# Mutating a nanobody against a response regulatory domain

The site on this response regulatory domain-containing protein, from unclassified Elusimicrobiota, poses a mixed chemical problem. Proline-rich loops and exposed aliphatic side chains lie among lysines and an arginine, so a binder has to bury nonpolar surface while leaving charged groups either paired or in water.

The target sequence: MPAPVYILIVDDDPMILDLMTATLESAGYRVTTATDAWQEVVQAQGLKIGLVISDIQMPGVGTGVDAVKHLRSLPTISPLLPVIFMTGLSLERAREMIPKDPKIRLIGKPLNFEELRVAIRELTGIDRPL

The starting nanobody (VHH): QVQLQESGGGLVQPGGSLRLSCAASGDNFSSYSVGWYRQAPGHQRELVAVKFSGGSTYYTESVKGRFTISRDNARKMVYLQMNSLKPEDTAVYYCNAENLAARLLEGEEGLYWGQGTQVTVSS

The two are predicted to dock like this:
Amino acid sequence: MPAPVYILIVDDDPMILDLMTATLESAGYRVTTATDAWQEVVQAQGLKIGLVISDIQMPGVGTGVDAVKHLRSLPTISPLLPVIFMTGLSLERAREMIPKDPKIRLIGKPLNFEELRVAIRELTGIDRPL
Amino acid sequence: QVQLQESGGGLVQPGGSLRLSCAASGDNFSSYSVGWYRQAPGHQRELVAVKFSGGSTYYTESVKGRFTISRDNARKMVYLQMNSLKPEDTAVYYCNAENLAARLLEGEEGLYWGQGTQVTVSS
Repeated sequence: MPAPVYILIVDDDPMILDLMTATLESAGYRVTTATDAWQEVVQAQGLKIGLVISDIQMPGVGTGVDAVKHLRSLPTISPLLPVIFMTGLSLERAREMIPKDPKIRLIGKPLNFEELRVAIRELTGIDRPL
Repeated sequence: QVQLQESGGGLVQPGGSLRLSCAASGDNFSSYSVGWYRQAPGHQRELVAVKFSGGSTYYTESVKGRFTISRDNARKMVYLQMNSLKPEDTAVYYCNAENLAARLLEGEEGLYWGQGTQVTVSS
């Protein structure tokens, strides 16, 4: 029997975690949360993660290639684990921090759920109203 | 369910070529994104190339211009043509197939790996 696959949301702001969890669960996704990069790794080891939505401020974001590469090497994780980064920085500056990768997208804060919907559709093929 | 079986690995000289094949079984092959990854001893598995179900194709920088991924949906095959091989291309190469929507919405496996095939580039 296949185990559930989760969206992992990573942000140190509990209000963002609560809002995004409620929104995504309402749309039929299964959601789990973490507050930093180390908790993200621990959560990924315990669950099947199919999509990460993360604040760009995680420790080691300047090495985002390595963080994504590490997660994608875990046995329960897709080697093409899609990632959506969220940022309060200007998008131009944030793009300089992120590797060019076919399964990475960037969205700004404050969150626009239509932008999130588009990013999810582009990465997964799923198009559900949020 | 999808099962994947790689072939075509071997020993080759620097500058040489190899063509890897991956035979898939199961339904709805065309709905899967397919790809090749590699893992050298002591290193993490890394992306080499992906051909998405929507038709787009991506290569990691170190193989652009040298490697070509292709697929044949009728025969359920995935290929990796590797030209101008270098010693740093030495690794076990894995074929992969994924349907992420099936995973996220339906809780289905939707993620499959082959057993791997060894490529060794050595003089």

Residues are numbered sequentially along each chain, not by an antibody scheme. All the complexes are modeled, and the binding outcomes are predictions drawn from them, not measurements.

At the outset, the binder's CDR3 lays Leu100, Ala101, Leu104 and Leu105 over a target patch that includes Tyr29, Gly50, Pro82, Thr124 and Ile126. Framework residues Tyr37, Leu47 and Trp113 cover the target's Pro79 and Leu80, while CDR2 meets its Pro102 and Lys103. This design is the current lead until a mutant outperforms it.

## Glu108Leu

When Glu108Leu is applied, binding should stay about the same. This CDR3 position only grazes the target's Pro2, whether it holds glutamate or leucine, so the new hydrocarbon probably finds little to bury. The mutation is not kept.

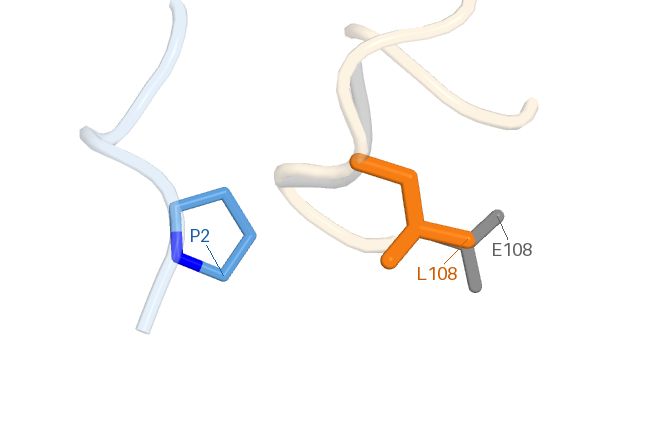
Glu108Leu beside target Pro2, with the old side chain in gray, the new one in orange and the target in blue. These views use one predicted model apiece and draw its polar contacts as dashes; a bond that most other predictions lack is treated as absent in the text.

## Leu100Asn, Ala101Leu and Glu108Met

Once Leu100Asn, Ala101Leu and Glu108Met are introduced, the predicted interaction weakens sharply, and the mutant is dropped. In the current lead, Leu100 rests against the target's Pro82 and Thr124, and Ala101 against its Ile126. The mutant has no reliable modeled position, so its contacts cannot be read. A polar amide may suit the leucine's site poorly, or the larger residue at 101 may crowd the loop; the three changes cannot be separated.

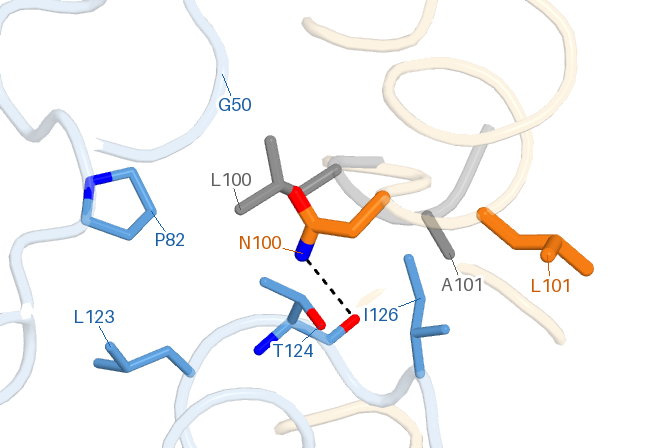
Leu100Asn and Ala101Leu near target Gly50, Pro82, Thr124 and Ile126.

## Leu105Ala

Leu105Ala is predicted to reduce affinity, and the leucine stays. In the current lead this CDR3 side chain lies across the target's Tyr29, Ile126 and Arg128, where an aromatic ring, a branched hydrocarbon and the arginine's methylenes all offer nonpolar surface. With alanine, the complex no longer models convincingly. A methyl group is presumably too short to cover that patch.

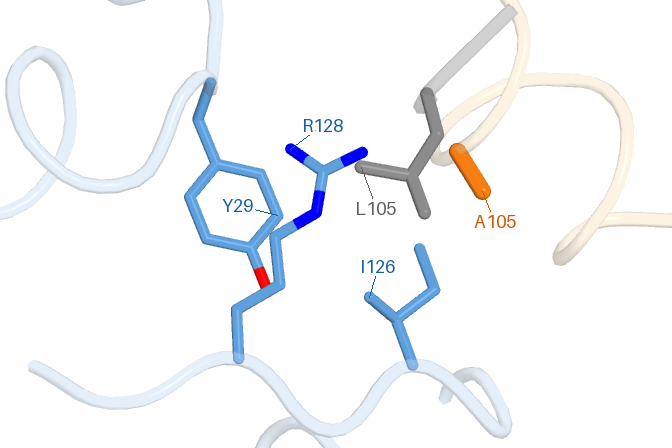
Leu105Ala with target Tyr29, Ile126 and Arg128.

## Leu100Asn and Leu111Asp

With Leu100Asn and Leu111Asp together, binding should weaken greatly, so neither is kept. Both leucines belong to CDR3, the first contacting the target's Pro82 and Thr124 and the second its Ser78. The mutant finds no well-defined placement. Amides and carboxylates are costly to strip of water, which could matter at either site.

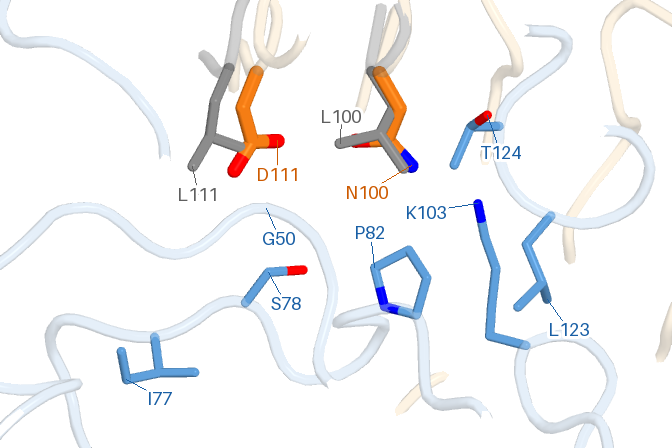
Leu100Asn and Leu111Asp near target Ser78, Pro82 and Thr124.

## Leu111Arg

Once Leu111Arg is introduced, the modeled interaction becomes far weaker, and the current lead stands. This single change leaves the docking uncertain, although the leucine's only steady partner is the target's Ser78. That modest contact hardly explains so large a loss. The leucine may also support the shape of CDR3, or a long, charged side chain may not fit beside this target loop.

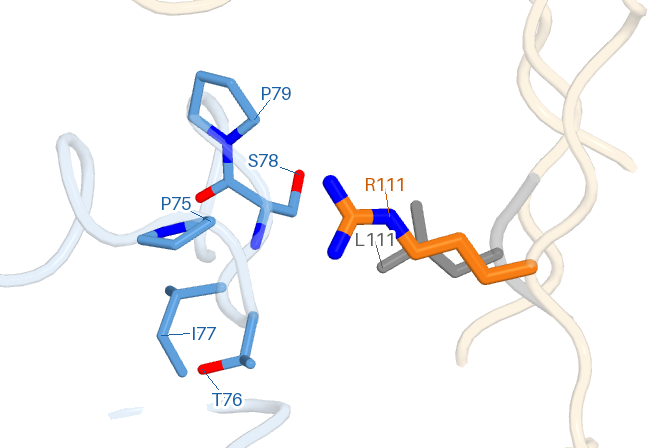
Leu111Arg beside the target stretch from Pro75 to Pro79, including Ser78.

## Leu100Arg, Leu105Tyr and Glu108Val

The prediction for Leu100Arg, Leu105Tyr and Glu108Val is a large loss of affinity, and the set is discarded. No dependable complex emerges. The binder trades the leucine against the target's Pro82 and Thr124 for a cation, and the one against its Tyr29, Ile126 and Arg128 for a rigid ring. Either seems a likelier cause than the change at peripheral position 108, though none is isolated.

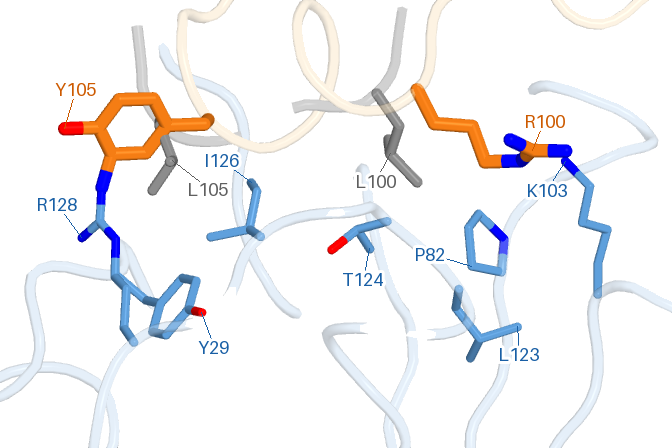
Leu100Arg and Leu105Tyr near target Tyr29, Pro82, Thr124, Ile126 and Arg128.

## Phe52Leu and Arg103Gln

When Phe52Leu and Arg103Gln are applied, binding should strengthen, and this mutant becomes the current lead. In CDR2, Phe52 contacts the target's Pro102 and Lys103; leucine keeps only the lysine, while the binder's Val50 takes up the proline. In CDR3, glutamine touches the target's Val5 just as arginine does. The smaller residue at 52 may let CDR2 settle better, and shedding a positive charge may help near the target's lysines, but the credit belongs to the pair.

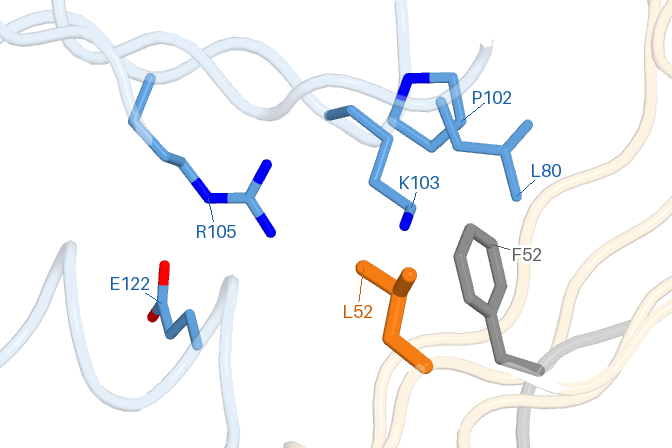
Phe52Leu with target Leu80, Pro102 and Lys103.

## Asn96Ser, Glu98Thr and Gln103Tyr

Once Asn96Ser, Glu98Thr and Gln103Tyr are introduced into CDR3, the predicted interaction weakens severely, and all are rejected. In the current lead, Asn96 has no steady target partner, Gln103 contacts the target's Val5, and Glu98 both hydrogen-bonds to its Ser78 and forms a salt bridge with its Lys103. The mutant cannot be placed with confidence. Threonine cannot replace that charge pair, although a bulky tyrosine or an altered loop base could also be responsible.

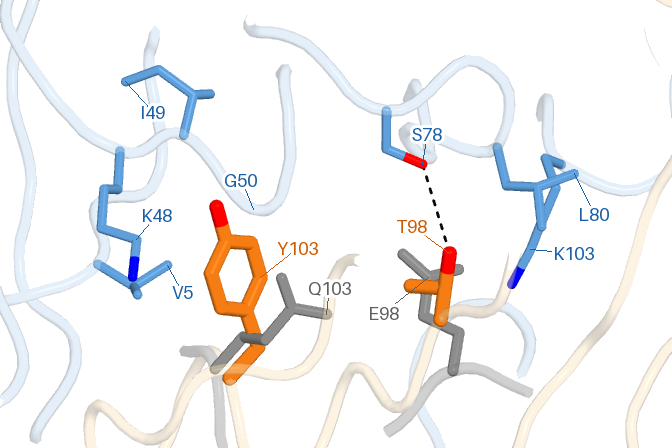
Glu98Thr and Gln103Tyr near target Val5, Ser78 and Lys103.

## Ser33Glu

Ser33Glu is predicted to enhance affinity and joins the current lead. The CDR1 serine makes no lasting contact, whereas the longer, negatively charged glutamate forms a salt bridge with the target's Lys103. Meanwhile the binder's Glu98 gives up its own bridge to that lysine, and its Val50 leaves the target's Pro102. The lysine thus changes partners, which suggests that position 33 offers a better-placed carboxylate.

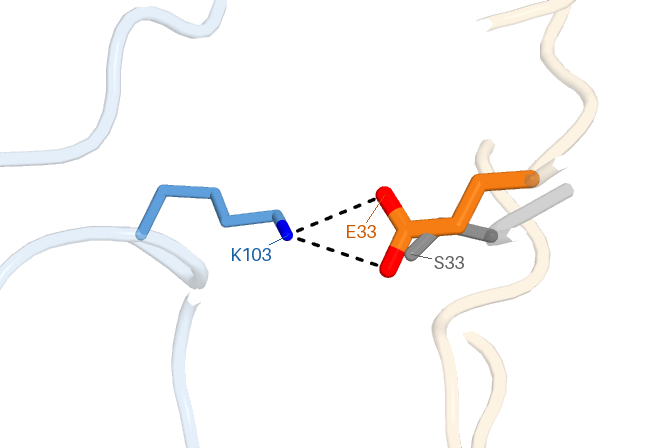
Ser33Glu with target Lys103.

## Leu104Tyr and Leu105Tyr

With Leu104Tyr and Leu105Tyr in place, binding should weaken, so both leucines remain. Leu104 sits against the target's Gly50, Leu51, Thr124 and Ile126. Tyr104 shifts toward the target's Tyr29, Ile126 and Arg128, the patch Leu105 normally covers, and hydrogen-bonds to Arg128 and the Gly28 backbone. Tyr105 keeps Ile126 and hydrogen-bonds to the target's Asp127 backbone.

Elsewhere, the binder's Leu100 gains the target's Gly50, but its Ala101 loses Ile126 and its Glu109 loses a salt bridge to the target's Lys48. The new hydrogen bonds apparently do not repay the disturbed fit.

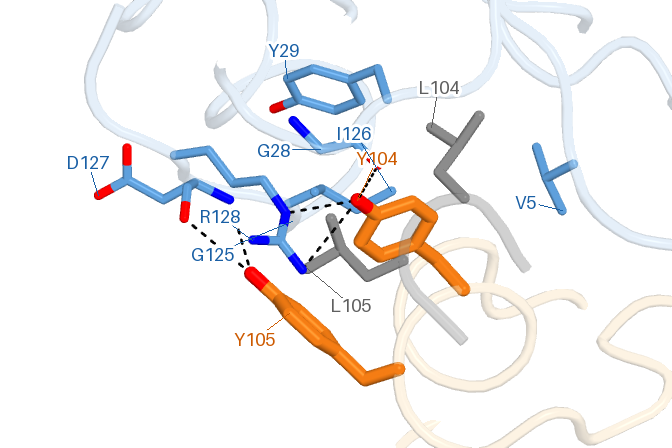
Leu104Tyr and Leu105Tyr with target Gly28, Tyr29, Ile126, Asp127 and Arg128.

## Glu108Leu in the updated background

Once Glu108Leu is introduced into the current lead, the modeled interaction persists essentially unaltered, and the mutation is not adopted. Again either side chain merely brushes the target's Pro2. The binder's Glu109 loses its bridge to the target's Lys48 without evident cost, suggesting that this pair contributes little.

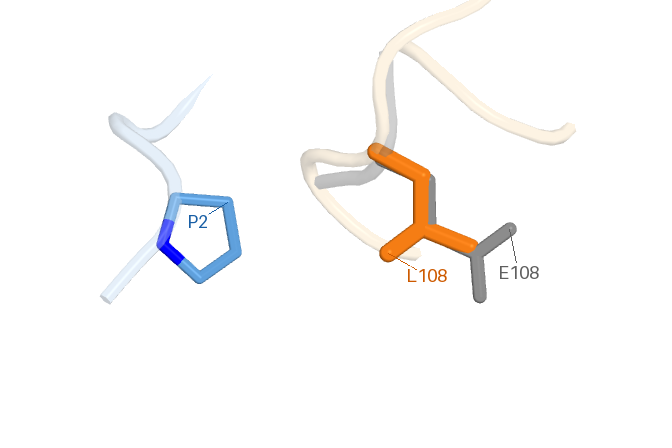
Glu108Leu next to target Pro2.

## Glu98Asp

Glu98Asp is predicted to be roughly neutral for affinity, and the glutamate is retained. Aspartate preserves the charge but is a methylene shorter, and the hydrogen bond to the target's Ser78 fades to a glancing contact. With Glu33 now attending to the target's Lys103, that hydrogen bond appears dispensable.

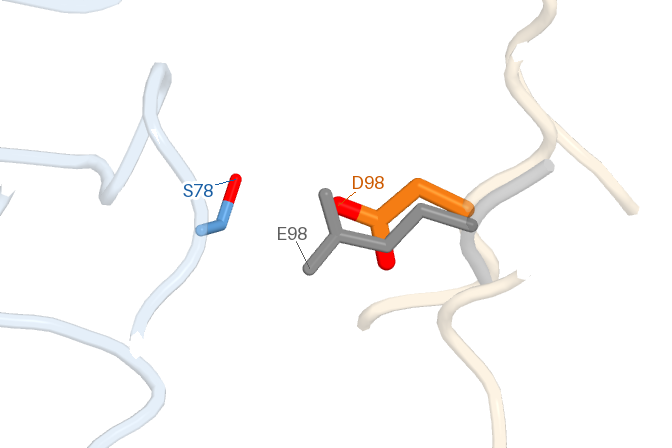
Glu98Asp with target Ser78.

## Ala101Gln, Ala102Arg and Glu108Leu

When Ala101Gln, Ala102Arg and Glu108Leu are applied, binding should strengthen, and all three pass into the current lead. Gln101 keeps the alanine's contact with the target's Ile126, position 102 still has no steady partner, and Leu108 only skims the target's Pro2.

The visible changes are in their neighbors. The binder's Leu104 gains the target's Val5 and loses Thr124, its Leu105 gains the target's Gly28, and its Glu109 releases the target's Lys48. CDR3 may be seating itself more favorably. Since Glu108Leu alone is neutral, the other mutations probably contribute, but their shares are unknown.

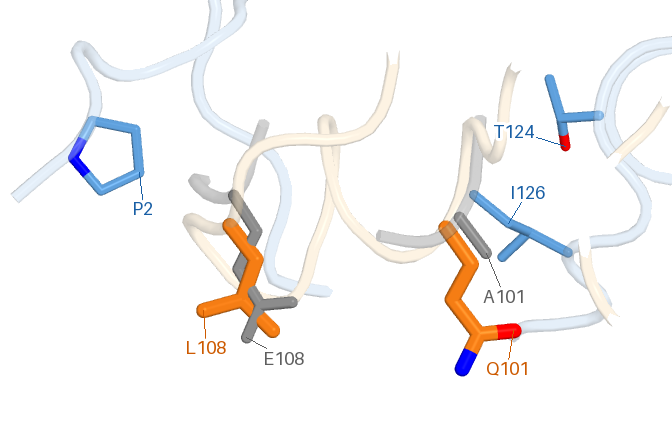
Ala101Gln and Glu108Leu near target Pro2, Thr124 and Ile126.

## Tyr58Ile, Leu104Ser and Leu111Ser

Once Tyr58Ile, Leu104Ser and Leu111Ser are introduced, the predicted interaction weakens drastically, and the current lead is unchanged. There, Tyr58 in CDR2 lies against the target's Pro102, Leu104 against its Val5, Gly50 and Ile126, and Leu111 against its Ser78. The mutant has no trustworthy binding geometry. All three side chains shrink and two turn polar, so lost nonpolar burial is a plausible collective cause.

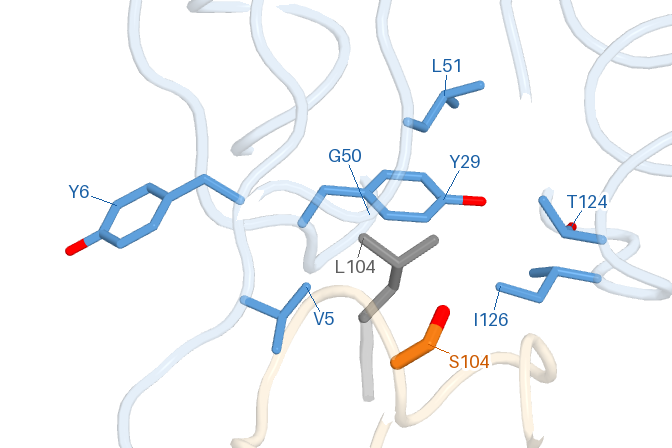
Leu104Ser, laid onto the earlier design's pose, near target Val5, Gly50 and Ile126.

## Glu33Tyr and Leu100Thr

The prediction for Glu33Tyr with Leu100Thr is a steep drop in affinity, and neither is carried forward. The model cannot settle on a complex. Tyrosine cannot reproduce the salt bridge to the target's Lys103, and threonine is shorter and more polar than the leucine covering the target's Gly50, Pro82 and Thr124. Either loss could account for the result.

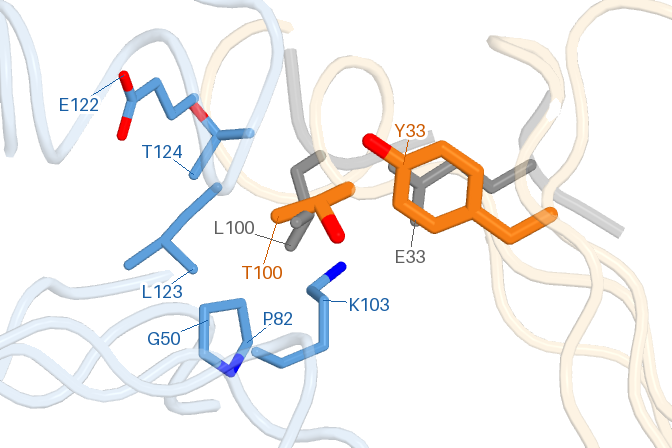
Glu33Tyr and Leu100Thr near target Gly50, Pro82, Lys103 and Thr124.

## The resulting design and what this target wants

The best design carries Ser33Glu, Phe52Leu, Ala101Gln, Ala102Arg, Arg103Gln and Glu108Leu. Its interface is modeled confidently, and it is predicted to bind far better than the starting nanobody.

Its sequence: QVQLQESGGGLVQPGGSLRLSCAASGDNFSSYEVGWYRQAPGHQRELVAVKLSGGSTYYTESVKGRFTISRDNARKMVYLQMNSLKPEDTAVYYCNAENLQRQLLEGLEGLYWGQGTQVTVSS

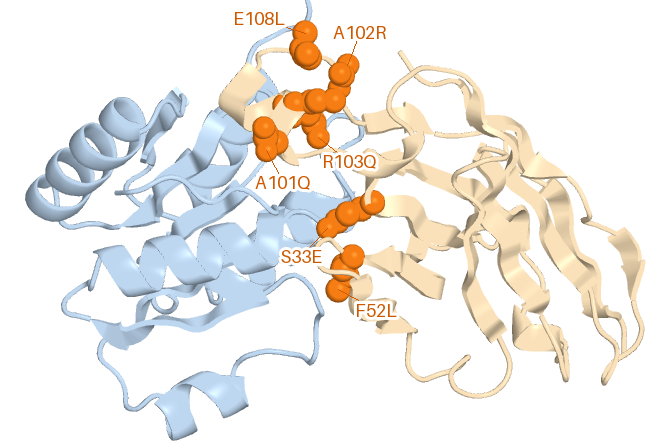
The whole final complex, with the target in pale blue, the binder in pale orange and side chains that differ from the start as orange spheres.

The predictions favor a leucine-rich CDR3: Leu100 against the target's Gly50, Pro82 and Thr124; Leu104 against its Val5, Gly50 and Ile126; Leu105 across its Gly28, Tyr29, Ile126 and Arg128; and Leu111 beside its Ser78. Single mutations support leucine at 105 and 111, while the case at 100 and 104 rests on combined changes. The binder's Tyr37, Leu47, Val50 and Trp113 cover the target's Pro79 and Leu80, though none is varied here, and its Tyr58 meets the target's Pro102.

The clearest polar preference is a glutamate at binder position 33 to pair with the target's Lys103. Leu52 with Gln103 is favored as a pair, and Gln101, Arg102 and Leu108 as a set. Position 108 accepts glutamate or leucine, and position 98 either acidic residue once Glu33 is present. The predictions argue against shrinking the contacting CDR3 leucines, making them polar or charged, or exchanging Leu104 and Leu105 together for tyrosines, even when that adds hydrogen bonds.